Side-chain requirements of a minibinder against a Nonomuraea ANTAR domain-containing protein

The target was an ANTAR domain-containing protein from Nonomuraea, or possibly one domain of it, with the sequence: MTRLPAGSENLTMYCVLIVVDTPGRRVSGARLRAALTDSAAGNDRTEHIFMDVRDGLLALVLYLRAADLDVARLKAEQLCRRAMAVATPPDALWMIRSTTVL

The starting design was a minibinder of 63 residues: SKEEYEKLFKKSKKLFLKIKKKKDKGEEVSEEELAIYNALGNQFASAPIYFDEDGKLSFLFIN

Here is the predicted structure of the unmutated complex.
């Protein structure tokens, strides 16, 4: 009774890589980081965010918790879409090029 | 937990080094691969971590 199986969680940590096409635009890394952090509030399992922003392309490295790989991919993509919508003007063109769960 | 993070960090390092080897050999690296490479490089530069001479991770930040 006093010993419970700690860490028998339904959630596993995943590292998800997302590449986003941003034709004709260099997205503000600071703005995107802030937006990612704010969007992660609805998913309290997102802990670490790393990125490289280039002209016309950016990459994200996201650490998050999910029940499985498919959910991890979906959560990461949803987080990315919400953050991009906040960090870019409403008429900005962008799309996710690829998502890879490590 | 810290152990989960370390395992994933190691996987990310393996990918980084794989792309680095392609670059060092003069093999073609796509813009996508370059962006991933740089993002992973920023991961290592931003964390309170370092790698020993074998490339092994020695310190991790929170979680």

The site lay mostly on the target's β-strands. It combined hydrophobic residues, including M13, L17, V19, F50, M51, L57, A59, V61 and Y63, with polar and charged ones, including E47, H48, D52, R54, R65 and R97. All structures and outcomes described here were computed, and none was measured in an experiment.

In the starting model, helix 1 of the binder placed Y5 and L8 against target M13 and Y63, while its E4 formed a salt bridge with target R65. Helix 2 laid I36, A39 and L40 on the hydrophobic strands, and its N38, N42 and Q43 made hydrogen bonds to the target. Each step mutated the best design so far, called the baseline, and was judged against it.

The first step, K11Y/E31R/F61Y, ranked lower than the starting design and was discarded. Binder R31 gained a hydrogen bond to the backbone of target D55, but neither new tyrosine kept a steady contact, whereas K11 had rested on target L102 and F61 on target H48. Binder Y5 also lost its packing against target Y63. The lost packing may have outweighed the new bond.

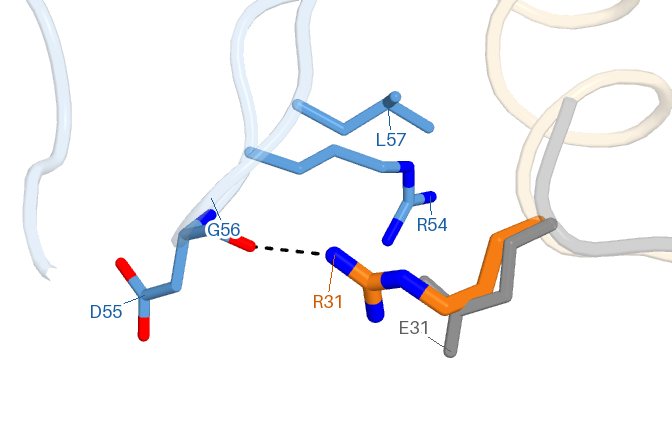
E31R with target R54, D55, G56 and L57, showing the old side chain in gray, the new one in orange and the target's residues in blue. Throughout, dashed lines are the polar contacts of just the one model drawn; the description keeps to bonds found in a majority of the models.

F61I alone was predicted to be neutral, and the baseline stayed as it was. The isoleucine did not maintain the phenylalanine's contact with target H48, which suggested that this contact from the binder's loop contributed little.

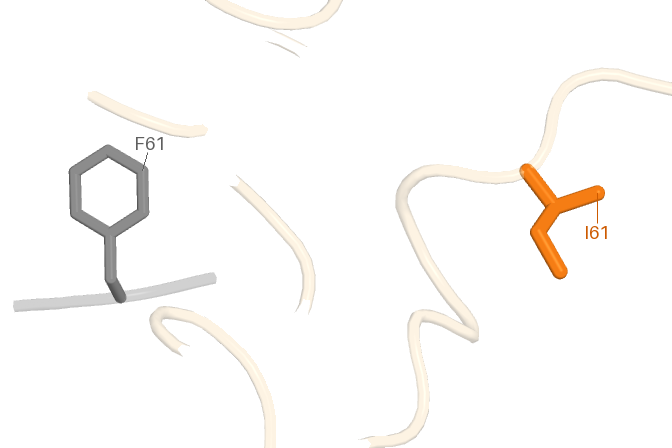
F61I, with the old binder laid onto the new pose and no target residue near enough to draw.

S1W/Q43K/I62T was predicted to destabilize the complex greatly and was rejected. Beforehand, binder Q43 had packed against target F50 and Y63 and hydrogen-bonded to the latter, while S1 only grazed target R65 and I62 had no stable partner. The mutant could not be placed reliably on the target, so its contacts were unknown. Loss of the well-engaged glutamine was a plausible cause, although it was not tested separately.

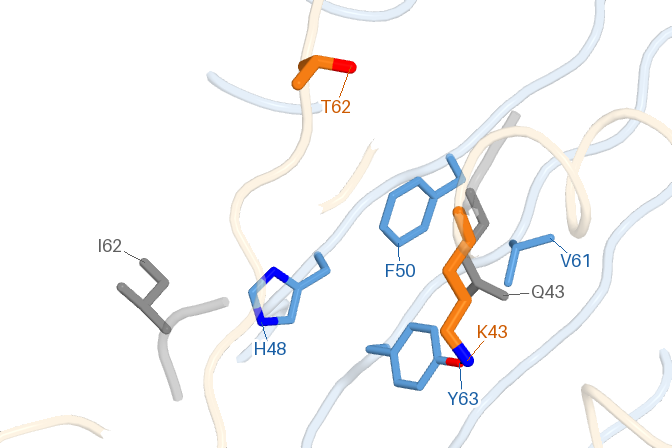
Q43K and I62T with target H48, F50, V61 and Y63.

With E31P/I49Q the modelled interaction became stronger, and this design became the baseline. Binder P31 brushed target L57 just as the glutamate had, and loop position 49 made no lasting target contact in either form. The contacts did not explain the gain or show which mutation produced it.

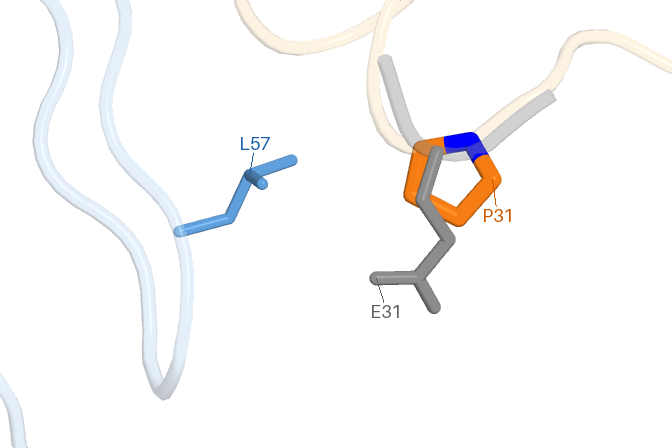
E31P beside target L57.

L34M/F59L/I62F left the ranking about the same and was not kept. Methionine at binder position 34 touched target R54 more lightly than leucine had, L59 gave up the phenylalanine's packing on target H48, and position 62 remained unengaged. Both of the diminished contacts appeared dispensable.

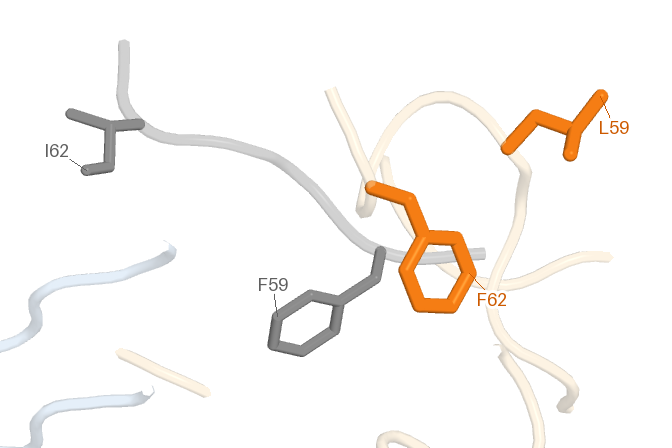
I62F and F59L, with the old binder superposed on the new pose and no target residue within drawing range.

Q43F/F59L was far inferior by the score and was dropped. Binder F43 still lay against target F50 and Y63, but its ring could not supply the glutamine's hydrogen bond to Y63. Binder L59 again left target H48, binder E4 lost a hydrogen bond to the backbone of target M13, and binder S12 gained one to target Y63. Because F59L had been tolerated in the preceding combination, Q43F was the likelier cause, suggesting that this aromatic patch favored an amide able both to pack and to hydrogen-bond.

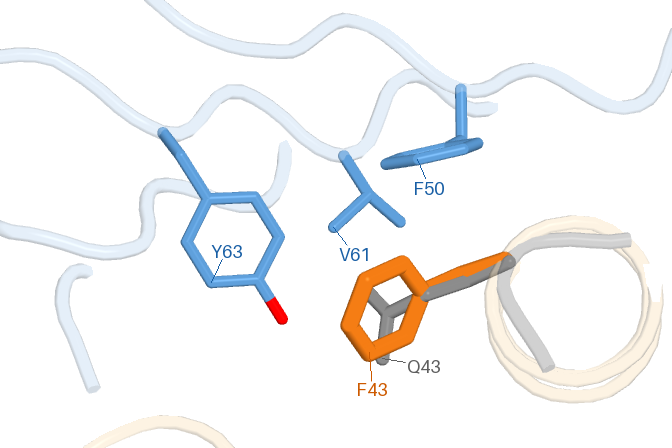
Q43F with target F50, V61 and Y63.

N38S/A39Y was predicted to be strongly deleterious, so the baseline stood. Binder N38 had packed against and hydrogen-bonded to target D52, and A39 had sat on target M51, but the mutant gave no dependable model of the complex. A tyrosine may have been too large for the space between helix and strands, and a serine too short to reach the aspartate. The two effects could not be separated.

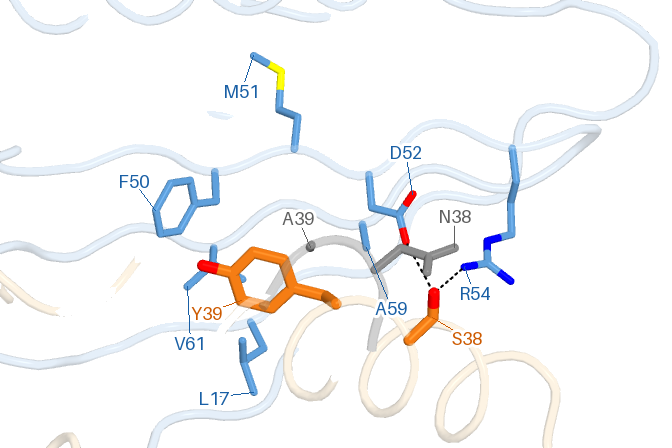
A39Y and N38S with target residues including F50, M51, D52, A59 and V61.

A35V made no appreciable difference to the ranking and was not adopted. Where the binder's alanine had only skimmed the surface, valine packed against target R54, L57, L58 and A59, while binder L34 lost its hold on R54. More extensive contact at this position thus brought no predicted benefit.

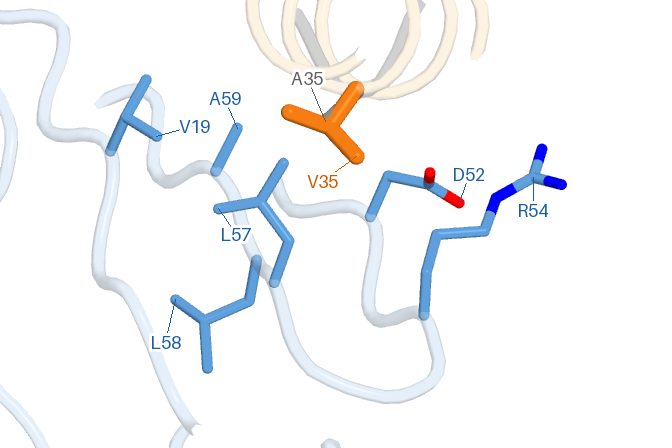
A35V with target V19, D52, R54, L57, L58 and A59.

E32Q/A35L weakened the modelled interaction and was set aside. Binder Q32 kept the glutamate's packing on target V19 and R97 but, being uncharged, lost the salt bridge to R97. Binder L35 reached the same target residues as valine had, again at the expense of the contact between binder L34 and target R54. The lost charge pair, the greater bulk of leucine, or both could have been responsible.

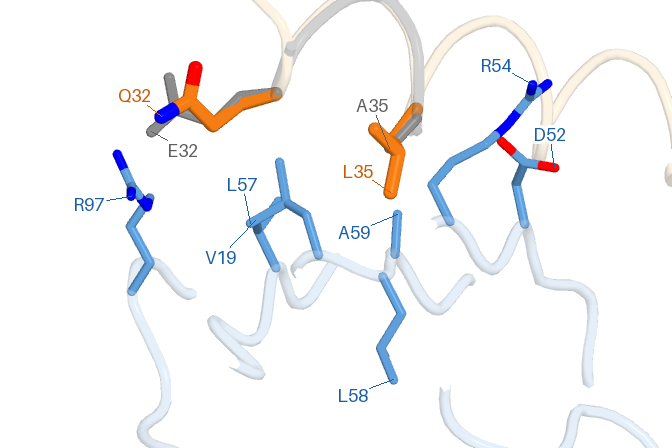
A35L and E32Q with target residues including V19, R54, L57 and R97.

L34A/F59W ranked level with the baseline, which was retained. Shortening binder residue 34 removed most of its contact with target R54, while tryptophan at 59 kept the contact with target H48 and extended it to target F50. The changes might have cancelled, but the earlier tolerance at both positions suggested that neither mattered much.

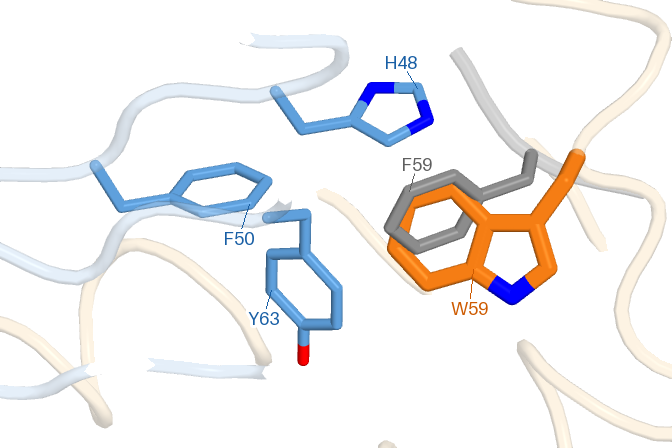
F59W with target H48, F50 and Y63.

Y5E was predicted to stabilize the complex and was carried into the baseline. The binder's tyrosine had packed against target M13, H48 and Y63 and hydrogen-bonded to target E47. The glutamate stayed on M13 and formed a hydrogen bond with H48, although it brought its negative charge close to E47. As the only mutation, it accounted for the gain. A smaller, more polar side chain may have suited the surroundings of the histidine, but this mixture of gained and lost contacts left the mechanism uncertain.

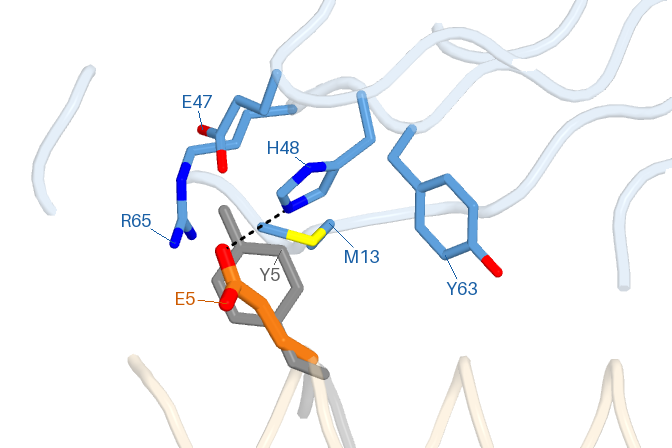
Y5E with target M13, E47, H48, Y63 and R65.

Y50F was neutral in the prediction and was not taken up at this step. This binder loop residue had no steady contact with the target, with or without its hydroxyl group. Elsewhere, binder E32 lost its packing against target R97 at no evident cost.

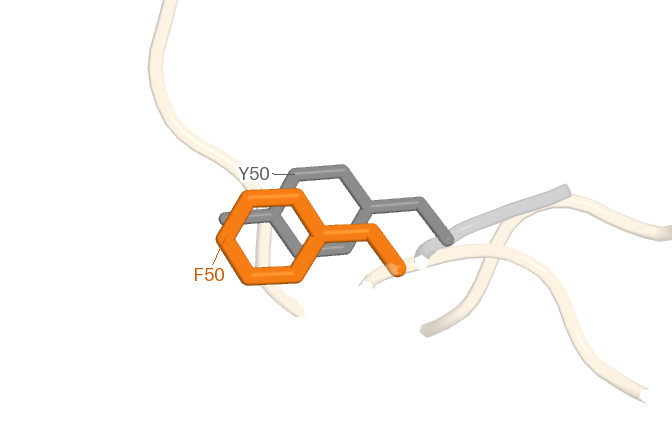
Y50F in the binder, with no target residue close enough to be shown.

A35V, tried on the baseline that now carried E5, again left the ranking essentially unchanged and was not retained. Valine once more turned the alanine's glancing contacts into packing against target R54, L57, L58 and A59. No contact was lost elsewhere this time, which strengthened the inference that the added packing was itself worth little.

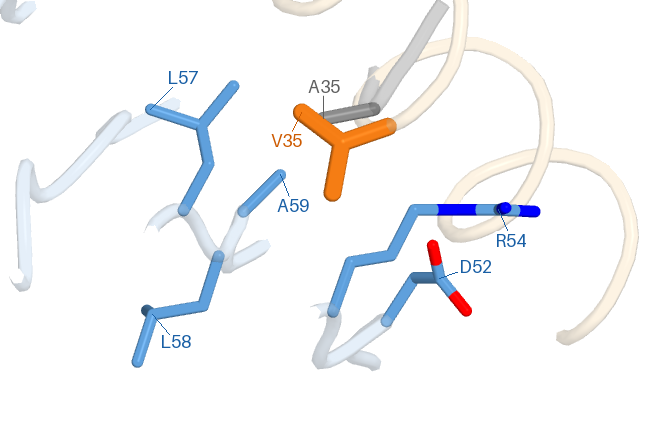
A35V with target D52, R54, L57, L58 and A59.

E4F/L40V ranked far lower and was discarded. Binder F4 still packed on target M13 but lost the glutamate's hydrogen bond to that residue's backbone and its salt bridge with target R65. The neighboring binder E5 also lost its contacts with target M13 and H48. On helix 2, the shorter V40 scarcely reached target V61, on which leucine had packed, although A35 gained contact with target R54. Both helices were affected, so the decline could not be assigned to one mutation.

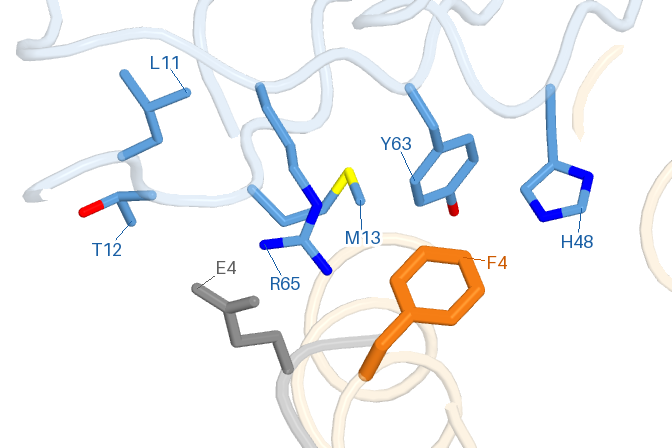
E4F with target L11, T12, M13, H48, Y63 and R65.

E4N was comparable to the baseline by the score and did not replace it. The asparagine preserved the hydrogen bond to the backbone of target M13 while giving up the packing on M13 and the salt bridge with target R65. A negative charge at binder position 4 therefore seemed unnecessary.

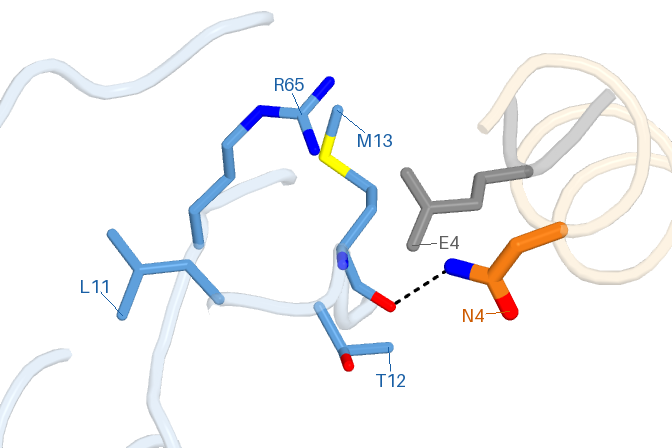
E4N with target L11, T12, M13 and R65.

After E4Q/L15I the modelled interaction was about as strong as before, and neither mutation was kept. Binder Q4 made only faint contact with target T12, M13 and R65, whereas I15 settled against target L102, which leucine had merely brushed. Binder E5 lost its hydrogen bond to target H48, and binder F9 its packing on target Y63. Unless I15 compensated, these contacts were not essential, and the bond to H48 was unlikely to be the whole explanation for Y5E.

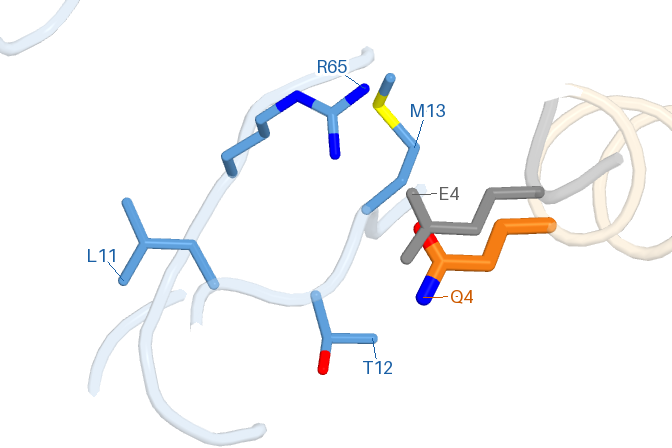
E4Q with target L11, T12, M13 and R65.

L34E/A39V/Y50F was predicted to be beneficial and became the new baseline. Binder A39 had contacted target M51 and A59, and valine additionally reached target F50, D52, L60 and V61. Binder E34 lost the leucine's contact with target R54, and the binder's own F50 remained unengaged. Along helix 2, A35 gained packing on target V19 and L57 and N38 on target R54, while E32 left target V19 and L40 left target V61. Since Y50F alone had been neutral and position 34 had tolerated change, better filling of the hydrophobic surface by V39 was the most plausible explanation, although no variant isolated it.

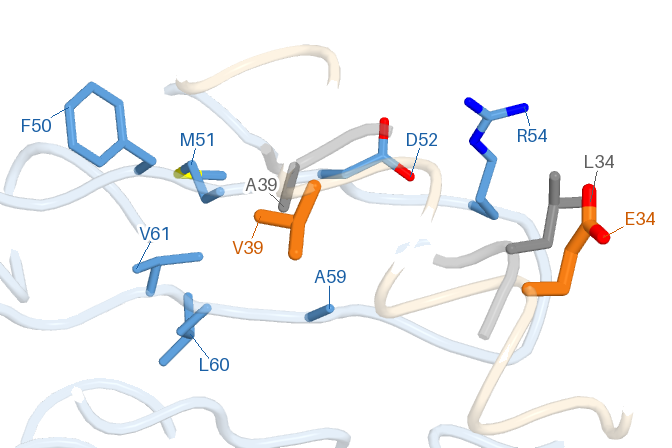
A39V and L34E with target F50, M51, D52, R54, A59, L60 and V61.

P31E, which restored the starting residue, ranked about equal to the baseline, so proline stayed. The glutamate packed against target L57 and formed a salt bridge with target R97, both of which proline had only grazed. These additions brought no predicted advantage, and the result also showed that the binder did not depend on P31 in this background.

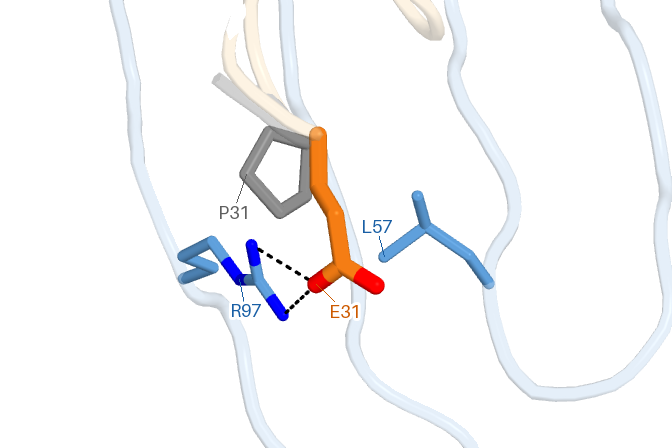
P31E with target L57 and R97.

A35V/D54E was predicted to destabilize the complex and was rejected. Binder V35 spread over target D52, R54, L57, L58 and A59 but lost the alanine's contact with target V19, while binder loop residue 54 had no steady target contact in either form. Binder E32 and I36 gained packing on target V19 and L17, respectively. However, binder N38 lost target R54, and target D52 lost both its packing with binder V39 and its hydrogen bond with binder N42. Valine at 35 had been neutral alongside A39, so two valines a helical turn apart may have crowded one another, though an effect of D54E could not be excluded.

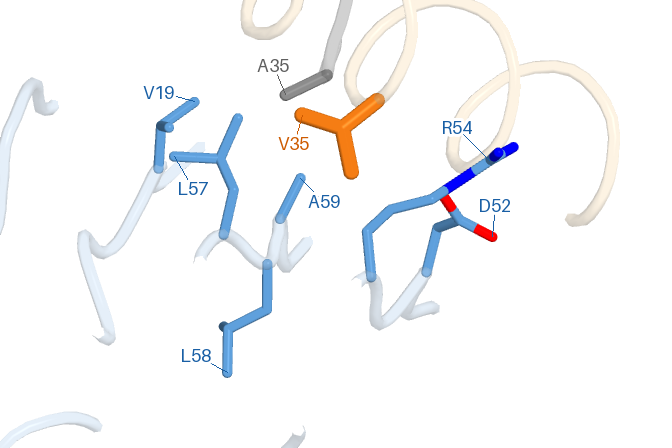
A35V with target V19, D52, R54, L57, L58 and A59.

The best design overall carried Y5E/E31P/L34E/A39V/I49Q/Y50F. It ranked far higher than the starting design, and its interface was predicted with confidence. Its sequence was: SKEEEEKLFKKSKKLFLKIKKKKDKGEEVSPEEEAIYNVLGNQFASAPQFFDEDGKLSFLFIN

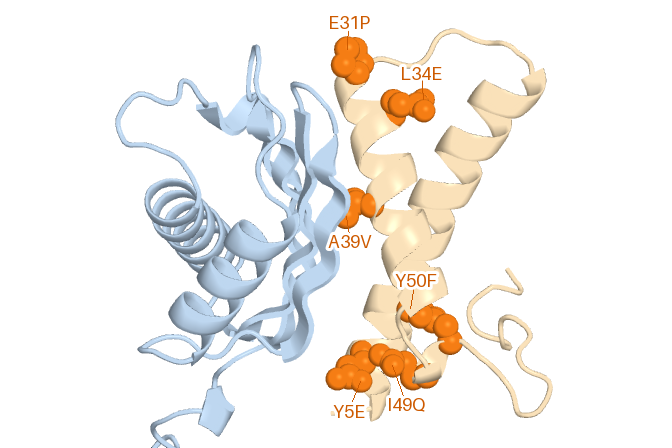
The whole final complex, with the target in pale blue, the binder in pale orange and the side chains that differ from the start as orange spheres.

Taken together, the predictions favored a binder that laid two helices on the target's strands. On helix 2, they favored a compact hydrophobic residue at position 39, with valine covering target F50, M51, A59 and V61, alongside a small alanine at 35 and leucine at 40. Polar side chains flanked this core: E32 paired with target R97, N38 lay against target D52 and R54, N42 hydrogen-bonded to target D52 and the M51 backbone, and Q43 hydrogen-bonded to target Y63. On helix 1, glutamate was preferred to tyrosine at position 5, beside target M13 and H48, and position 4 accepted glutamate, asparagine or glutamine. Binder L8 and F9 supplied hydrophobic packing on target Y63 but were never varied, and binder K11 rested on target L102.

The predictions disfavored designs with an aromatic residue at binder position 4, 39 or 43, lysine at 43, leucine at 35 with an uncharged residue 32, or valines at both 35 and 39, although each of these came from a step with several mutations. They were largely indifferent to the changes tried at position 34 and to the loop contacts with target H48, and they did not reward added contact for its own sake.